# Mutations in an antibody Fv against a bacterial cupin protein

The target is a bacterial protein containing a cupin domain. The site addressed by the antibody is made largely of loops rich in proline, glycine and alanine, bordered by strand residues and a helical segment.

Target sequence: MLTNPFTGQTIEFLSEDEGLLVMESSYRPGGAPAPAHLHPSQEERFTVLSGAVETVIDGEPRTLREGDELVISAGTPHVFGGHATEPGTVRWEVRPALRTREFFERLHAALEGNADPDAPGSQEAIAAFDFADYEDVFRAT

Starting Fv: VH: QVQLQESGPGLVKPSETLSLTCAVSGYSDDRDYEEGWIRQPPGKGLEWIGSINQGGDANYNPSLKSRVTISVDTSKNQFSLKLSSVTAADTAVYYCAGHDILLQYFFNWGQGTLVTVSS VL: QSVLTQPPSVSAAPGQKVTISCSGSSSNMGFLSISWYQQLPGTAPKLLIYDVNKRYSGIPDRFSGSKSGTSATLGITGLQTGDEADYYCGTALFGRRSVFGGGTKLEIK

Predicted complex (target, then binder):
Amino acid sequence: MLTNPFTGQTIEFLSEDEGLLVMESSYRPGGAPAPAHLHPSQEERFTVLSGAVETVIDGEPRTLREGDELVISAGTPHVFGGHATEPGTVRWEVRPALRTREFFERLHAALEGNADPDAPGSQEAIAAFDFADYEDVFRAT
Amino acid sequence: QVQLQESGPGLVKPSETLSLTCAVSGYSDDRDYEEGWIRQPPGKGLEWIGSINQGGDANYNPSLKSRVTISVDTSKNQFSLKLSSVTAADTAVYYCAGHDILLQYFFNWGQGTLVTVSS
Amino acid sequence: QSVLTQPPSVSAAPGQKVTISCSGSSSNMGFLSISWYQQLPGTAPKLLIYDVNKRYSGIPDRFSGSKSGTSATLGITGLQTGDEADYYCGTALFGRRSVFGGGTKLEIK
């Protein structure tokens, strides 16, 4: 299980079979969202298992609550993150998986190397992570 | 529409605690916004101090974290800033502003209040 | 020392166009949600642009924003003497750490 020390978000990798990556993710209230991005060739499906999460899809904000589903088509710009006041847990599916697991493992290794989010320089170390190496699975809009 | 206004003493002695309040007024359907404190020393740029959500979880500028406390009183629609052990370097205009959690920008800034640290 | 670097000043004549840059220290600038603020002399900052290129309510369309590579840009066309102000870019780094650029003074000559 990966944990983001800055936001409190967790990622648990459940399975990766026949190009389908399945994860479970939890979000702390008030956690920062991932930056706006897109996945050039991957579809994502989110199912809210408990609580609430926030998203912006093609510029349209939306709160998702327990039982809600969201499908994000390949190439669609989005923001996804925790709700301001409620925790949330989602089932998170990515197809095709590609290097998505590797991307999160590398990103979280960099974040965990700076496990004190209040230490000077920790935010600059995160900003130095080379997202360009992973544009096939995480691309700026 | 939400409006923010800073208040508090304009003069604080060195080594004491600077204490400010941000009053929030107006109507809003959205209770999921955060409140931020930003300061500006005379003739200098903007420095983020910290932000707090409605549940009371605060996030601080690491350079100030050892001396700063931000709190919320939801019964009064107020947010507070305390900065301890002040020196002349803490002389600044202090602003409160709304903070959009999704896109991380500051909006509806208050007019600001000058706090001078002097004997 | 700011993560975001702005030129200390720019100048232009009334009616002209000016751009103000905001540069990050890495290629990750492409993922940052950039906002722009105007601070008229003696006043509080005012939000102009959020999320790189979206105008806040009431902001005229002669203000625009863009982002390319490691840099974001505020554009102002049809310059008026009332545009003389300090301009700041801002963003939040991962983990909700908000930062501002050092500011750019726009002089209208």

Antibody residues carry the prefix H: for the heavy chain or L: for the light chain, and target residues carry none. Numbering is sequential along each chain and follows no antibody scheme. All structures here are predicted, and every change in binding is computed from them rather than measured. Each mutant is made from, and compared with, the best design so far, called the incumbent.

## L to E at L:93, G to V at L:95 and R to K at L:96

A mutant combining L to E at position L:93, G to V at L:95 and R to K at L:96 ranks worse than the starting design. In the incumbent, L:L93 rests against Q123, L:G95 grazes A32, and L:R96 lies near the similarly charged R28. The mutant cannot be placed reliably, and the effects of these CDR-L3 mutations cannot be separated.

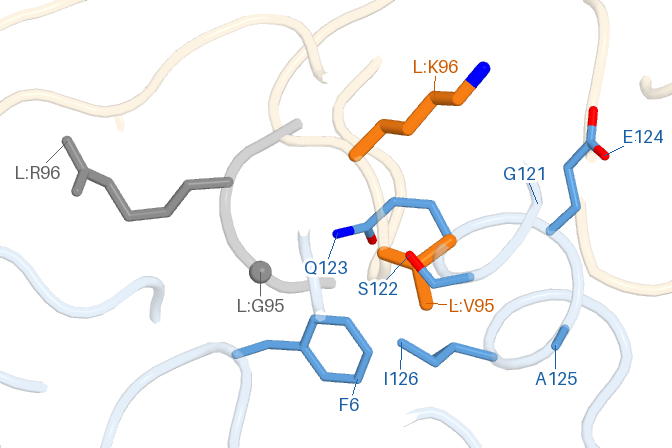
R to K at L:96 and G to V at L:95, overlaid on the incumbent's pose near F6, Q123 and I126, with old side chains gray, new ones orange and target residues blue. Dashes in these pictures mark polar contacts in a single prediction; the description keeps to bonds found in a majority of the models.

## N to L at L:28

N to L at position L:28, in CDR-L1, is computed to be unfavorable. The asparagine hydrogen-bonds to the backbone of I126, A127 and F129 and lies against A127 and F131. A leucine side chain cannot form such bonds, which may contribute, although the mutant's own contacts are uncertain.

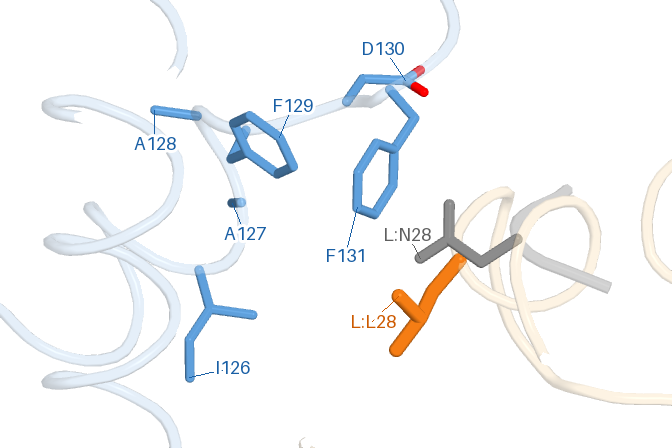
N to L at L:28, beside I126, A127, F129 and F131.

## F to L at L:31

With F to L at position L:31, the design ranks worse. This CDR-L1 phenylalanine sits among P35, H37, F131, F138, R139 and A140. No dependable pose emerges for the mutant, but the result suggests that hydrophobicity alone cannot replace a flat ring among proline and aromatic neighbors.

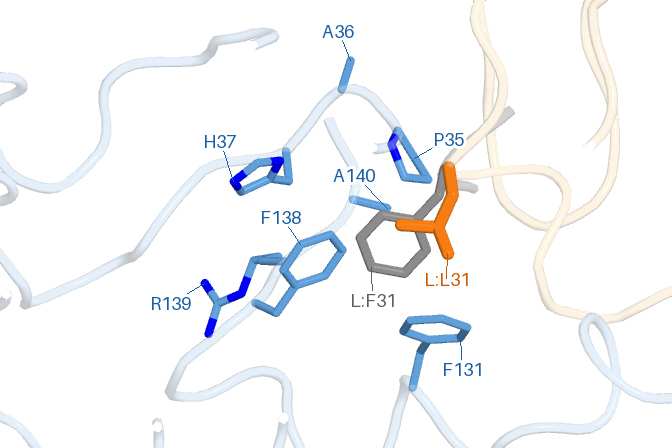
F to L at L:31, among P35, H37, F131 and F138.

## I to T at H:101, S to N at L:26, G to A at L:30 and R to L at L:97

Together, I to T at position H:101, S to N at L:26, G to A at L:30 and R to L at L:97 are computed to be unfavorable, so the starting design remains the incumbent. Of the original residues, only L:R97 makes a substantial contact, with Q123. H:I101 brushes G31 and P33, while L:S26 just reaches A127 and L:G30 grazes A140. With the mutant's placement unresolved, the cause remains open.

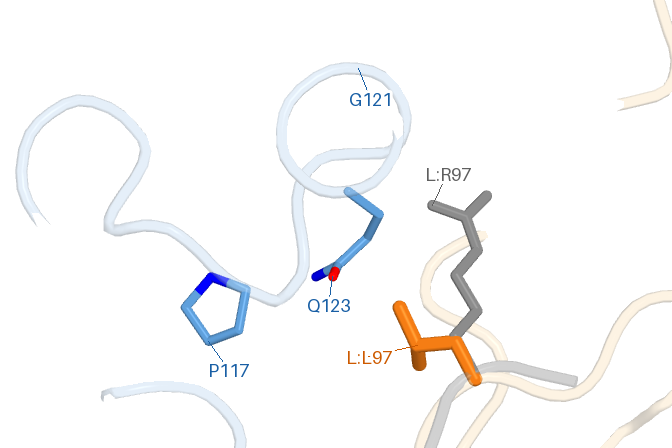
R to L at L:97, near P117, G121 and Q123.

## I to N at H:101, S to T at L:33 and F to M at L:94

The mutant carrying I to N at position H:101, S to T at L:33 and F to M at L:94 ranks better and becomes the incumbent. In CDR-H3, H:N101 turns a marginal contact into a hydrogen bond with the backbone of G31, and neighboring H:L102 gains contact with T55 and V79. L:M94 still meets I126 but exchanges P35 for F6, while L:33 has no persistent target contact before or after. An amide beside exposed backbone and a flexible chain between hydrophobic residues are both plausible gains, but neither is tested alone.

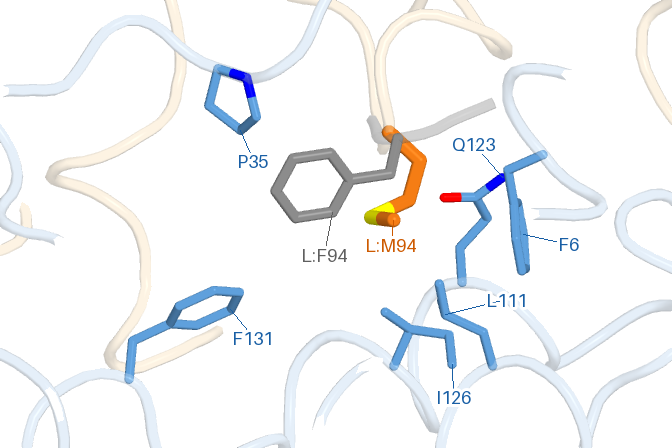
F to M at L:94, with F6, P35, Q123 and I126.

## L to F at H:102

L to F at position H:102 is computed to be about neutral and is not retained. Leucine already covers P33 and the strand residues E54, T55, V56 and V79. Phenylalanine extends this coverage to F80 and G81, while the bond from H:N101 to G31 disappears. These changes may offset each other, or leucine may already bury the useful part of the surface.

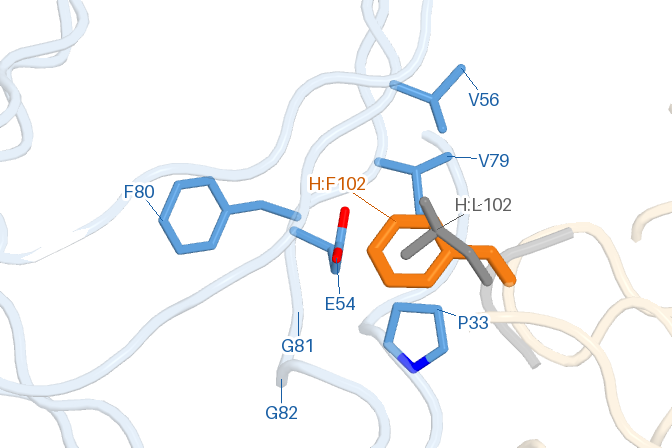
L to F at H:102, against P33, E54, V56 and V79 through G82.

## R to L at L:96

R to L at position L:96 ranks far worse. In the current incumbent, the arginine lies against F6 and P117 and forms a salt bridge with D118, despite the nearby R28. The leucine mutant has no trustworthy pose. Arginine's charge, reach or hydrogen bonding probably matters among these loops, since leucine offers only a shorter nonpolar surface.

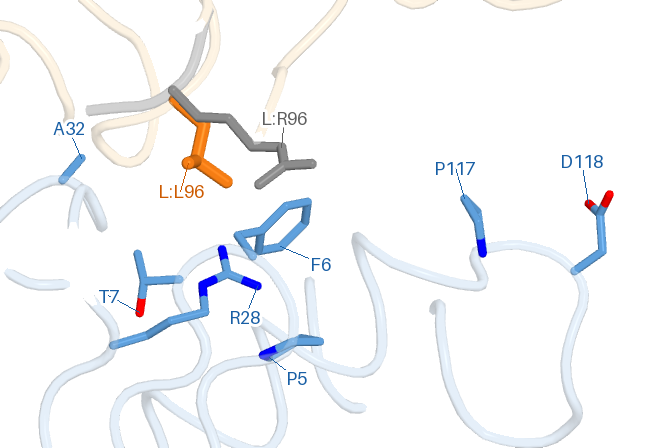
R to L at L:96, with F6, R28, P117 and D118.

## D to A at H:57, L to Y at H:102, G to M at L:30 and F to W at L:31

Combining D to A at position H:57, L to Y at H:102, G to M at L:30 and F to W at L:31 is computed to be strongly unfavorable. Beforehand, H:D57 pairs with R28, H:L102 covers the strand surface, L:G30 skims A140 and T141, and L:F31 lies among P35, F131 and F138. Enlarging three side chains could crowd the interface, but without a credible model of the complex, no single mutation can be blamed.

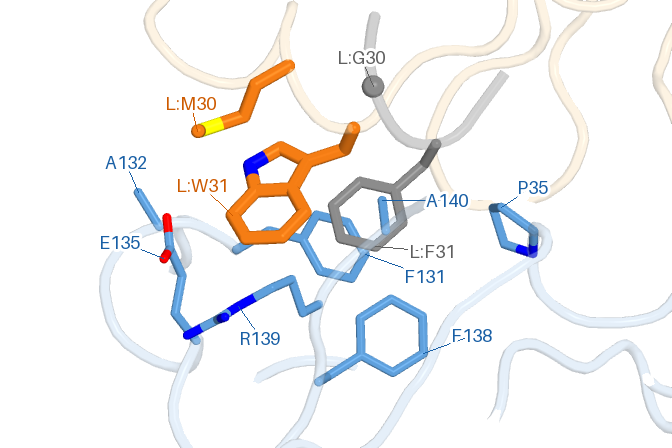
F to W at L:31 and G to M at L:30, near P35, F131, F138 and A140.

## N to L at L:28 in the current incumbent

Introduced into the current incumbent, N to L at position L:28 again ranks worse. Here the asparagine contacts F131, whereas leucine meets N114 in a shifted pose. L:S26 and L:S27 gain hydrogen bonds to D130 and N114, respectively, and L:F31 reaches target residue L107. The heavy chain meanwhile loses the salt bridge from H:K65 to D118, the bond from H:N101 to G31, and the contact of H:L102 with E54. The asparagine thus seems to help set the orientation of the whole Fv.

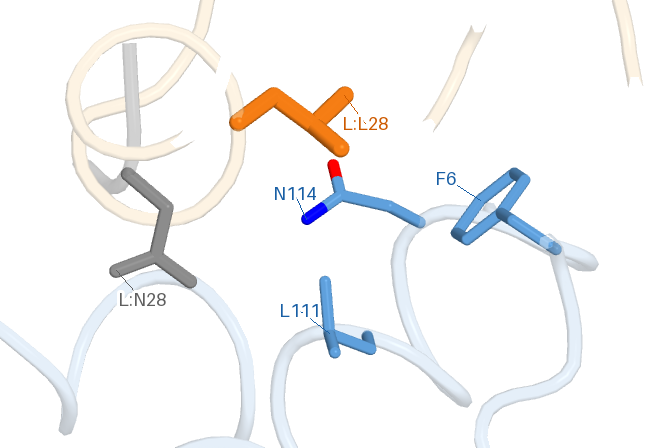
N to L at L:28, with the old binder overlaid on the new pose near target residues F6, L111 and N114.

## N to V at L:28

The mutant with N to V at position L:28 ranks far worse. It cannot be positioned with confidence, so the fate of the F131 contact is unknown. Both valine and leucine fall short of asparagine, suggesting a preference for a polar amide beside this stretch of backbone. Valine's branching close to the main chain might also strain CDR-L1.

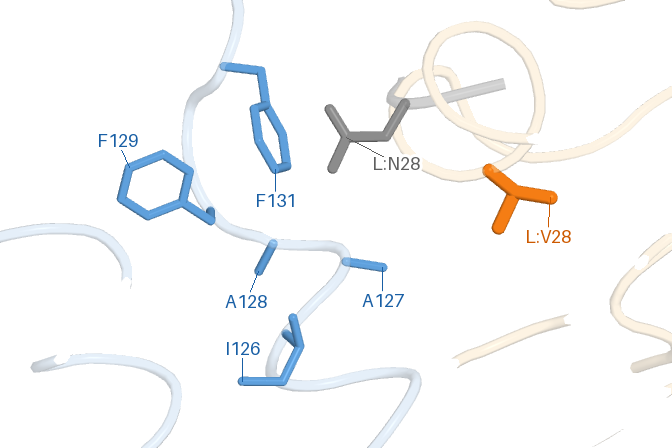
N to V at L:28, overlaid on the incumbent's pose beside I126, A127, F129 and F131.

## G to D at L:30, F to M at L:31 and G to R at L:95

G to D at position L:30, F to M at L:31 and G to R at L:95 are jointly computed to be highly unfavorable. The mutant removes the ring beside P35 and F131 and replaces glycines that lightly touch the target, L:G30 at A140 and T141 and L:G95 at A32. Its geometry is uncertain, leaving lost ring packing, added charge and reduced loop flexibility as possible causes.

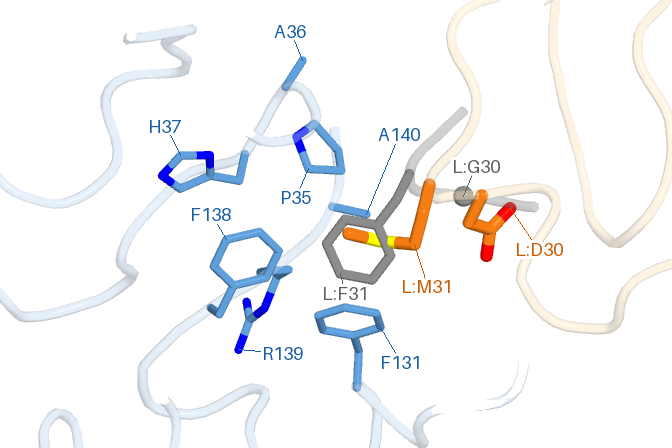
F to M at L:31 and G to D at L:30, near P35, F131, R139 and A140.

## D to F at H:57

D to F at position H:57, in CDR-H2, is computed to be favorable and is carried forward. The aspartate's salt bridge with R28 gives way to a ring lying on P29 and G30, and H:N101 loses its bond to G31. Proline and glycine present a shallow surface suited to an aromatic face, and burying it plausibly outweighs an ion pair that must compete with water.

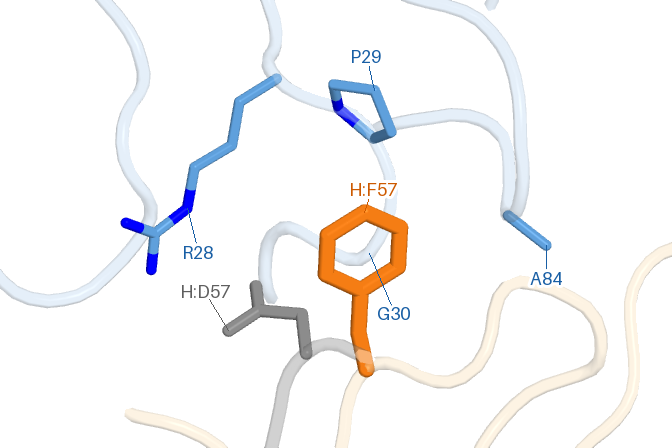
D to F at H:57, with R28, P29, G30 and A84.

## F to V at L:31

F to V at position L:31 ranks worse than the new incumbent. Valine keeps F131 and A140 but no longer reaches P35, F138 or R139. L:N28 gains hydrogen bonds to the backbone of A127 and F129, which apparently do not compensate for the missing ring.

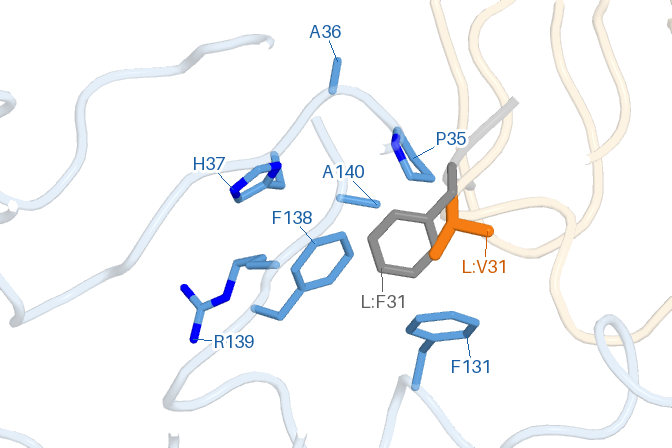
F to V at L:31, among P35, F131, F138, R139 and A140.

## D to G at H:32, Q to L at H:104, F to Y at L:31 and V to S at L:52

A mutant joining D to G at position H:32, Q to L at H:104, F to Y at L:31 and V to S at L:52 ranks better and becomes the incumbent. Glycine removes a CDR-H1 negative charge near E54, which now forms a salt bridge with H:R31 and a hydrogen bond with H:N101. H:R31 also reaches P61, although packing against A84 fades at H:32 and H:53.

H:L104 settles onto P33, which glutamine only brushes. L:Y31 keeps P35 and F131, exchanging F138, R139 and A140 for A127, and L:52 has no stable target contact in either form. Relief of charge repulsion and added nonpolar packing are reasonable explanations, but their shares are unknown.

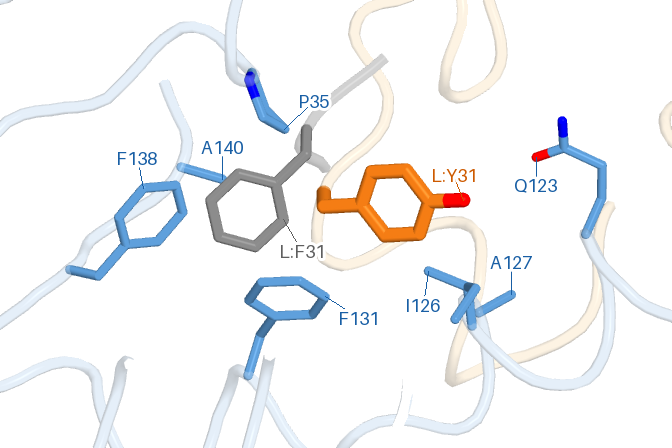
F to Y at L:31, with P35, A127, F131 and F138.

## The resulting design and the target's preferences

The best design overall ranks far better than the start and has a confidently predicted interface. Its new residues are H:G32, H:F57, H:N101, H:L104, L:Y31, L:T33, L:S52 and L:M94.

Final Fv: VH: QVQLQESGPGLVKPSETLSLTCAVSGYSDDRGYEEGWIRQPPGKGLEWIGSINQGGFANYNPSLKSRVTISVDTSKNQFSLKLSSVTAADTAVYYCAGHDNLLLYFFNWGQGTLVTVSS VL: QSVLTQPPSVSAAPGQKVTISCSGSSSNMGYLTISWYQQLPGTAPKLLIYDSNKRYSGIPDRFSGSKSGTSATLGITGLQTGDEADYYCGTALMGRRSVFGGGTKLEIK

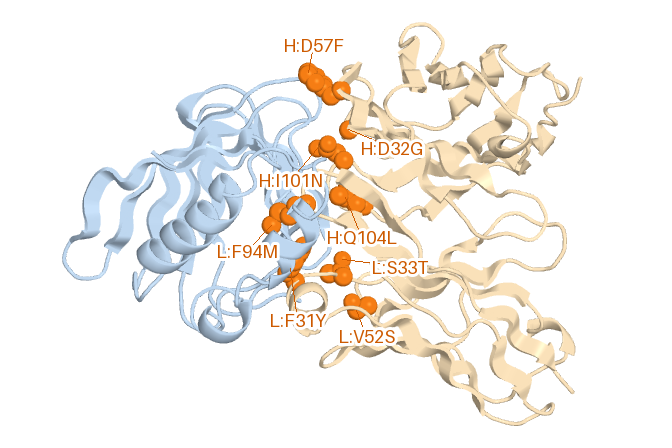
The whole final complex, with the target pale blue, the binder pale orange and side chains that differ from the start as orange spheres.

The predictions favor rings against the target's loop prolines: phenylalanine at H:57 over P29 and G30, and phenylalanine or tyrosine at L:31 against P35 and F131. Single mutations also support asparagine at L:28, beside A127, and arginine at L:96, which in the final model hydrogen-bonds to the backbone of G30 and G31. Leucine suffices at H:102 on the strand surface.

Less directly, the combined mutations support nonpolar side chains at H:104 against P33 and at L:94 among F6, P35 and I126. They also favor giving E54 positive or hydrogen-bonding partners, such as H:R31 and H:N101, with no acidic residue at H:32. The predictions most clearly disfavor aliphatic replacements for the amide at L:28, the ring at L:31 and the arginine at L:96.